Sequence variants of a minibinder against SoxZ

A lysine stands out on the strands that form this site, offering a positive charge among glutamates, aromatic rings and valines. It belongs to SoxZ, a thiosulfate oxidation carrier complex protein from Desulfosporosinus, here the target of a 63-residue minibinder. All structures and binding outcomes below come from computation, not laboratory measurement.

Target sequence: MPYLTTGLLHSPSYEADKESCMLSVNISNDDTSTVAVQIEGFFQSGTAKMKYVEEFFTLTAGTVVLKNYFVPFSAFEFVFFVSSQAVEVSVWSKDANGNLTSAQLVEAEVSA

Starting binder: MELLKVEIAIHAEEDGKYIYKIIYDYIDDNGFENRLTIFVPKPIDDEMTEEEAVELLKKNIGN

Predicted starting complex, target first:
């Protein structure tokens, strides 16, 4: 099962306005069959990562879903378990007005 | 979006707060069931209500 991660991200805006710390996750199933997706969100506490979000769902062929997550943490990481290499994941930070501010790099940890 | 079930439990207690574990089962706009679990710290004197939990779900999926 493919495994994707943002890696540990730091949110400088958290110090200024933690009420506006949102992450927008777009997931596209480019496969020809239904796929399974599990999303896990973590925050860093000291030297440990603590899971605070876990979501599971399926996507039929050719569908796209947008998920939004509140990330009121200065350091966080999102991980995506997908059942197909044809699932694409893009991640964006949002500002207080809901505008996408920056794309976050999402990398595979394990190919195939 | 159709909410099927919400479960609220105290998962842990630390530093004058409860850590609530909230599990949602809902039908998304594509017609598929989703299971979302979130962990929310709140002061012990500020109880998590079902209404508040539903509002948190809408914030997570309503944009």
């Amino acid at each position: 099962m493919p495994y994707l991660t943002t890696g540990l991200l730091h949110s400088p805006s958290y110090e200024a306005d933690k009420e506006s710390c949102m992450l927008s996750v777009n997931i596209s199933n480019d496969d020809t069959s239904t796929v399974a997706v599990q999303i896990e969100g973590f925050f860093q506490s000291g030297t440990a990562k603590m899971k605070y979000v876990e979501e599971f769902f399926t996507l039929t062929a050719g569908t796209v879903v947008l998920k939004n997550y509140f990330v009121p943490f200065s350091a966080f990481e999102f991980v995506f378990f997908v059942s197909s290499q044809a699932v694409e994941v893009s991640v964006w930070s949002k500002d207080a007005n809901g505008n996408l501010t920056s794309a976050q790099l999402v990398e595979a940890e394990v190919s195939a | 979006m159709e909410l099927l079930k919400v479960e609220i439990a105290i998962h842990a207690e630390e530093d004058g707060k409860y850590i609530y574990k909230i599990i949602y089962d809902y039908i998304d706009d594509n017609g598929f069931e989703n299971r979302l679990t979130i962990f929310v710290p709140k002061p012990i004197d500020d109880e998590m209500t079902e209404e508040e939990a539903v509002e948190l779900l809408k914030k997570n999926i309503g944009n």

At the start, the binder's third strand pairs with a target strand: binder R35, T37 and F39 make backbone hydrogen bonds to target F56, E54 and Y52. Binder Y26 and N34 hydrogen-bond to the lysine, K67, while the binder's helix reaches target N68 and F70. Each variant mutates the running best, initially this design.

Do N to E at position 30 and L to A at position 36 undermine what the running best does well?

Result: Yes, predicted binding weakens. Binder L36 rests against target E55, while N30, in a loop, grazes target L59, T63 and V64. The variant cannot be placed reliably on the target, so contacts cannot show which mutation is responsible.

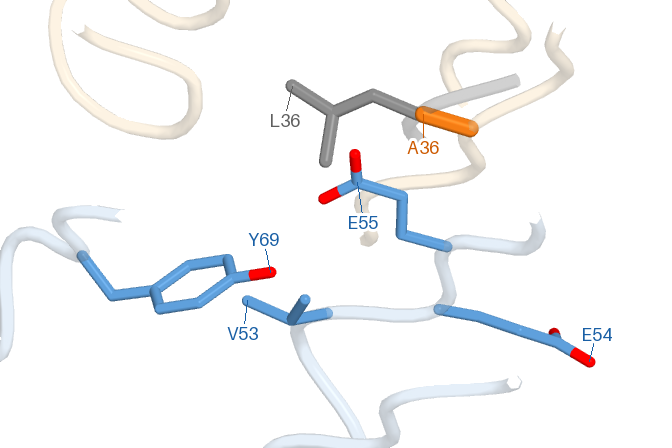
L to A at position 36, with the old side chain gray, the new one orange, and target V53, E54, E55 and Y69 blue. Dashes in these pictures mark polar contacts in a single prediction; the text goes by what most predictions agree on, which may be fewer bonds.

Do F to I at position 32 and I to T at position 61 improve binding, or are they a liability?

Result: They greatly improve predicted binding, and this becomes the running best. Position 32 shifts its contact from target T60 to T58, and T61 in the helix brushes target N68, where isoleucine had no steady partner. Binder Y26, T37 and I38 gain packing against target E55, E54 and V53, although binder N60 loses its backbone bond to target N68. Isoleucine favors strands and may seat this one better, but neither mutation is tested alone.

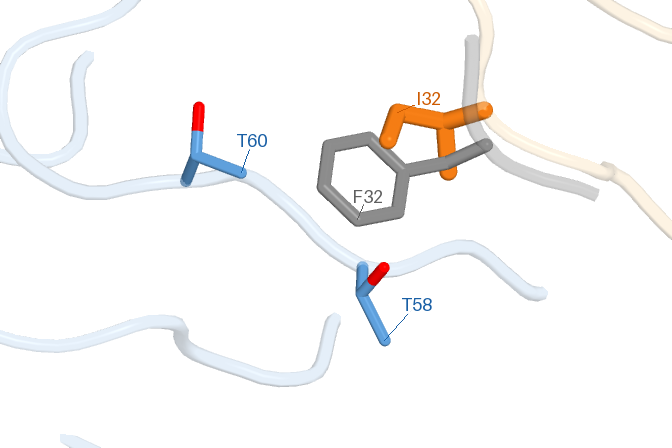
F to I at position 32, with target T58 and T60.

Compare the variant carrying P to E at position 41 with the running best: which binds more tightly?

Result: Neither; their predictions look equivalent, and proline stays. Neither residue makes steady target contact at this point on the third strand. Binder I38 loses its packing against target V53 at no evident cost.

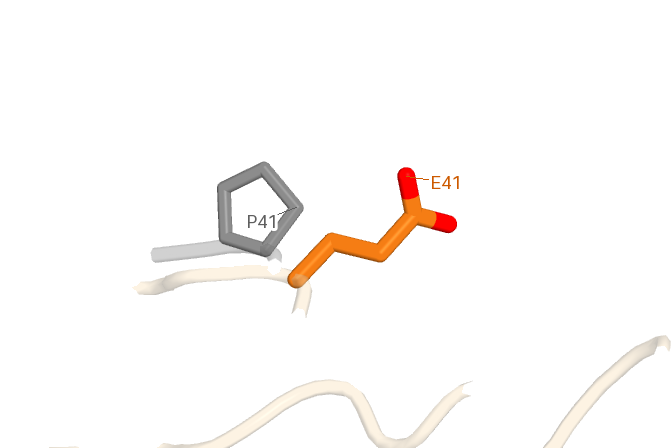
P to E at position 41, with no target residue near enough to draw.

If E to Q at position 33 and L to E at position 36 were adopted, would they be worth keeping?

Result: No, modelled binding declines sharply. Binder E33 only skims target F56 and F57, whereas L36 lies against target E55. The variant has no dependable bound arrangement. A glutamate beside that target glutamate could cause repulsion, though the mutations' effects are not separated.

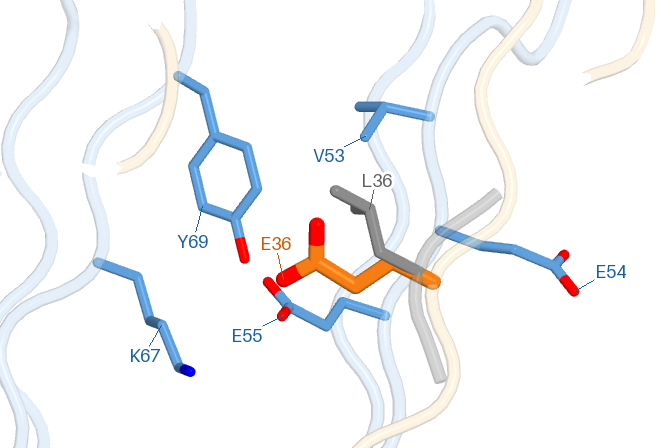
L to E at position 36, overlaid on the earlier pose, with target V53, E54, E55, K67 and Y69.

Does L to A at position 36, by itself, undermine the running best?

Result: Yes, predicted binding suffers badly, and no convincing complex forms. This variant isolates the leucine. Alanine adds no charge, so the likely cause is the loss of nonpolar bulk that fits against target E55 and may also support the binder's fold.

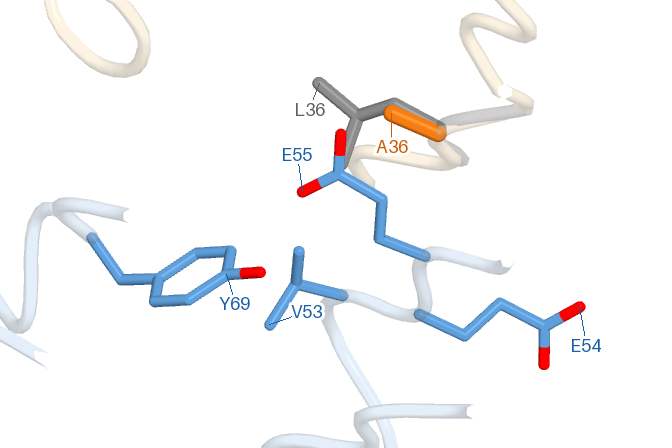
L to A at position 36, overlaid on the earlier pose, with target V53, E54, E55 and Y69.

Do L to K at position 36 and N to Y at position 60 help binding, or are they a liability?

Result: They are a severe predicted liability. In the running best, N60 leans on target Y69 and hydrogen-bonds to the backbone of F70; the variant's placement is uncertain. Lysine might seem a good partner for target E55, but opposite charge does not rescue this pair. Losing leucine is a plausible cause, and the bulky tyrosine may contribute.

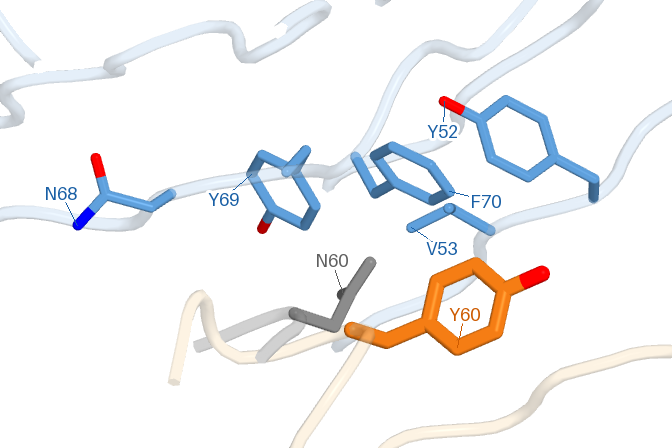
N to Y at position 60, with target Y52, V53, N68, Y69 and F70.

Which binds more tightly, the running best or a variant with N to R at position 30 and R to Y at position 35?

Result: The running best, as modelled. Binder Y35 keeps the backbone bond to target F56 and adds packing there, while position 30 remains marginal. However, binder Y26, T37 and I38 lose their packing against target E55, E54 and V53, which may outweigh the local gain.

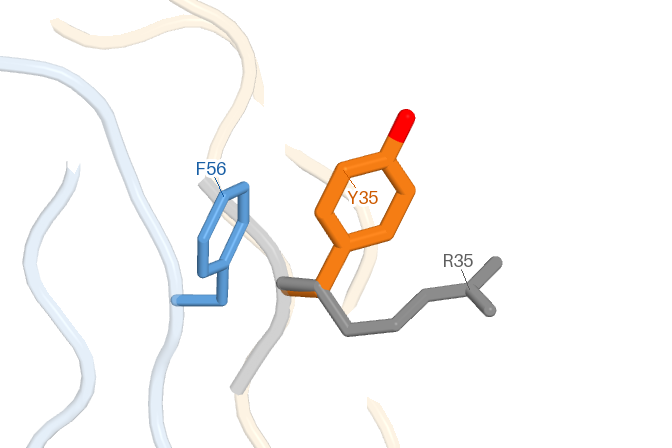
R to Y at position 35, with target F56.

Would K to N at position 59 and G to T at position 62 be worth keeping?

Result: No, computed binding declines. Binder K59 lies against target F70, whereas the shorter asparagine only brushes target M22 and N68. Position 62 grazes target N68 either way. Lysine's long carbon chain probably suits the ring better, and binder Y26 and T37 also lose packing.

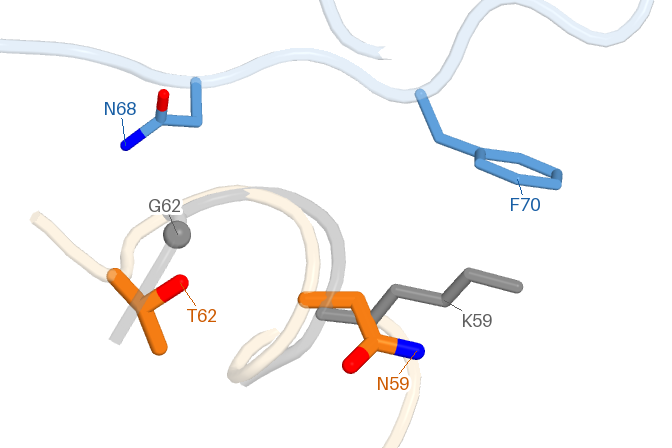
K to N at position 59 and G to T at position 62, with target N68 and F70.

Do P to D at position 43 and L to V at position 56 undermine the running best?

Result: No, they build on it, improving predicted binding, and both are carried forward. Neither position steadily touches the target before or after, so direct contacts do not explain the gain. Elsewhere, binder N34 gains packing against target E55, binder N60 trades packing against target Y69 for backbone pairing with F70, and binder I38 loosens from target V53. The strand and helix may settle differently.

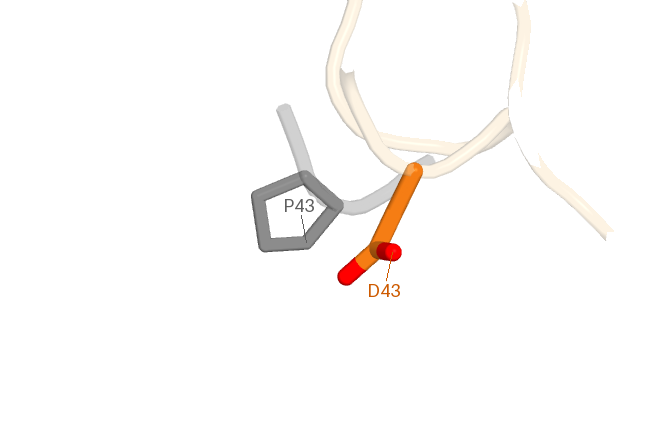
P to D at position 43, with no target residue near enough to draw.

Do D to Y at position 28 and K to W at position 59 improve binding, or are they a liability?

Result: They are a major liability in the prediction. Binder D28 and K59 form salt bridges with target K67 and E19, and both bridges disappear. The tyrosine meets target V65 and the tryptophan covers target M22 and F70, but packing along target E54 and E55 is lost. Aromatic surface appears a poor substitute for these charge pairs.

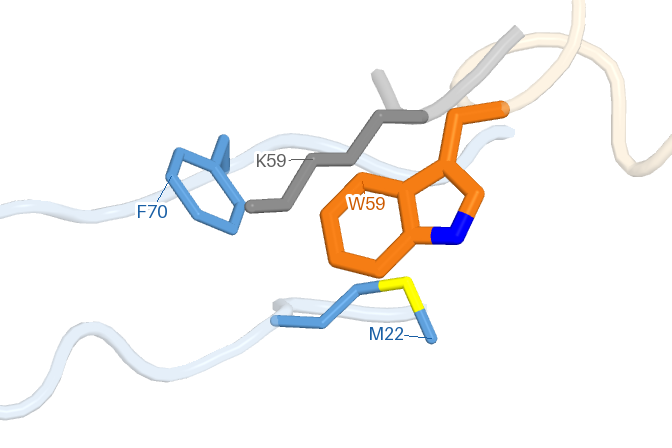
K to W at position 59, with the old binder overlaid on the new pose beside target M22 and F70.

Compare A to S at position 12 plus N to T at position 34 with the running best: which binds more tightly?

Result: Neither; they are predicted to be about equal, so the running best stands. Position 12 has no steady target contact. Binder T34 hydrogen-bonds to target E55 and the F56 backbone, and binder I32 gains packing, but target K67 loses its bonds to binder positions 26 and 34. Gains and losses seem to cancel.

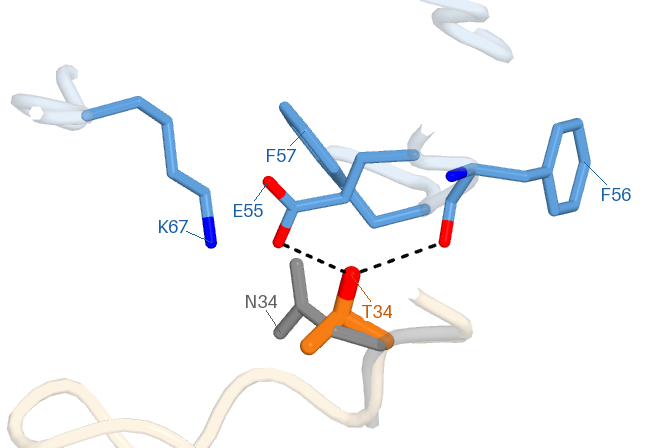
N to T at position 34, with target E55, F56, F57 and K67.

If Y to T at position 26 and F to V at position 39 were adopted, would they be worth keeping?

Result: No, expected binding falls steeply, leaving no trustworthy pose. Binder Y26 hydrogen-bonds to target E55 and K67 from the second strand, and binder F39 rests against target Y52. Threonine probably lacks the reach for those bonds and valine offers less surface, but their shares of the loss are unknown.

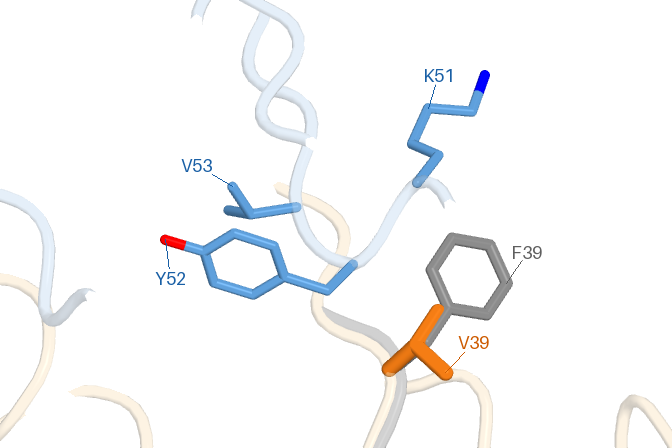
F to V at position 39, overlaid on the earlier pose, with target K51, Y52 and V53.

Do N to W at position 30 and I to Y at position 38 undermine the running best?

Result: Yes, modelled binding weakens. The tryptophan exchanges a hydrogen bond to the backbone of target V64 for contact with V65. The tyrosine presses against target Y52 and V53, which isoleucine only skimmed. Binder Y26 also loses its bond to target K67, suggesting that the added packing does not repay the lost polar contacts.

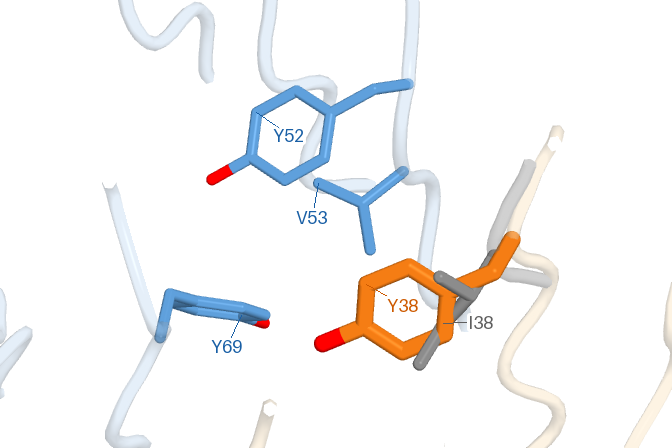
I to Y at position 38, with target Y52, V53 and Y69.

Does N to S at position 34 improve binding, or is it a liability?

Result: It improves predicted binding and joins the running best. Serine gives up contact with target F57 but hydrogen-bonds to both E55 and K67, while binder I32 gains packing against target F57 and V65. Of that charged pair, asparagine bonds only to the lysine and threonine only to the glutamate, so engaging both may be serine's advantage.

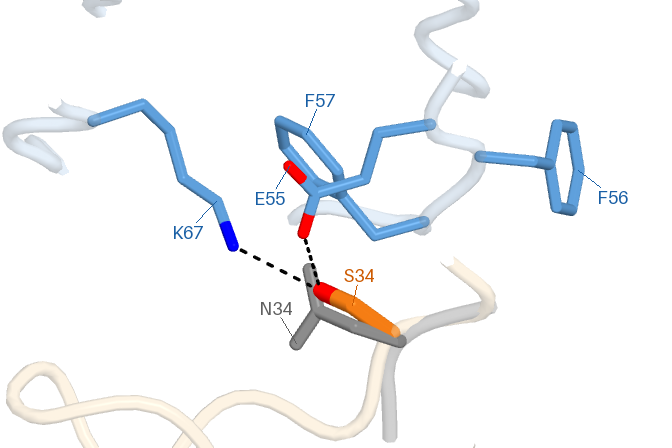
N to S at position 34, with target E55, F56, F57 and K67.

Which binds more tightly, the running best or a variant with I to D at position 32 and F to V at position 39?

Result: The running best, by a wide predicted margin. Binder I32 nestles among target F57, L59 and V65; aspartate leaves that nonpolar patch for target T58 and T60. Valine keeps the contacts with target Y52 but not K51, and binder S34 loses its bond to target K67. Charge likely suits the patch poorly, although both mutations may matter.

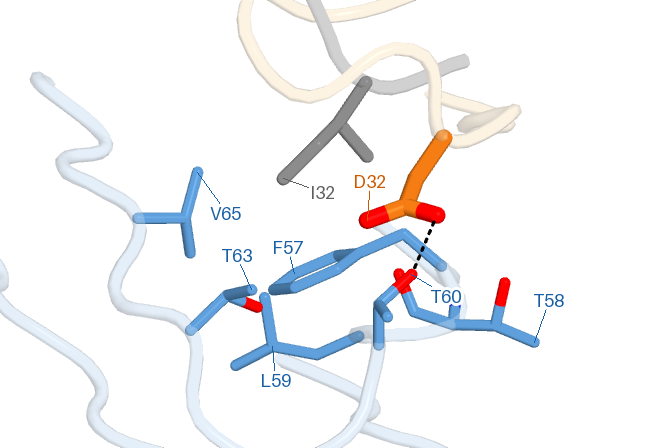
I to D at position 32, with target F57, T58, L59, T60, T63 and V65.

Would S to N at position 34 and R to E at position 35 be worth keeping?

Result: No, computed binding declines. Asparagine gives up the hydrogen bond to target E55, and binder I32 slips from target F57 and V65. Position 35 keeps its backbone bond to target F56. Removing serine could explain the decline, though the charge reversal may contribute.

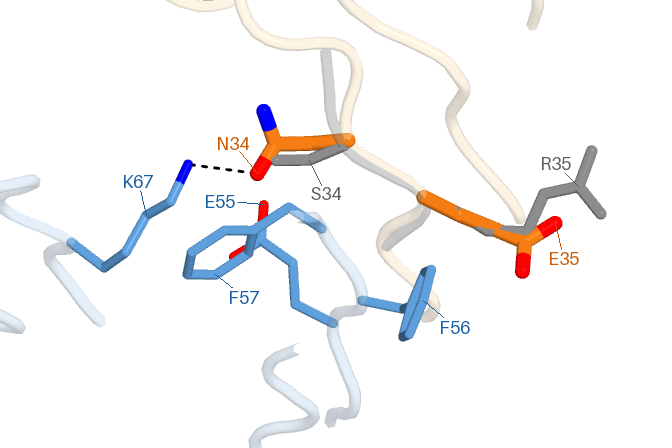
S to N at position 34 and R to E at position 35, with target E55, F56, F57 and K67.

The best design overall carries I32, S34, D43, V56 and T61. It has a confidently modelled interface and is predicted to bind far better than the start.

Final binder: MELLKVEIAIHAEEDGKYIYKIIYDYIDDNGIESRLTIFVPKDIDDEMTEEEAVEVLKKNTGN

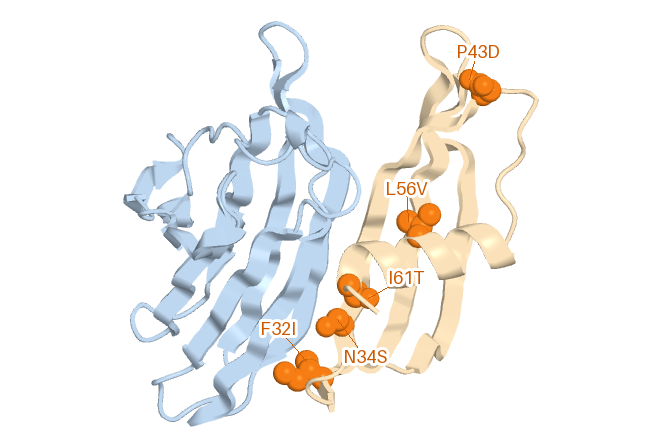
The final complex, with the target pale blue, the binder pale orange, and side chains that differ from the start as orange spheres.

What does this target want from a binder? The predictions favor a strand paired with target Y52, E54 and F56 through binder positions 39, 37 and 35. Along it, single mutations support leucine at 36 and a small serine at 34 that bonds to target E55 and K67. Paired mutations suggest nonpolar isoleucine at 32, an aromatic ring at 39, a long hydrogen-bonding tyrosine at 26, and binder D28 and K59 as charge partners for target K67 and E19.

The predictions argue against shrinking or charging position 36, placing an acid at 32, and adding bulky aromatics at the expense of salt bridges or hydrogen bonds, especially those around target K67.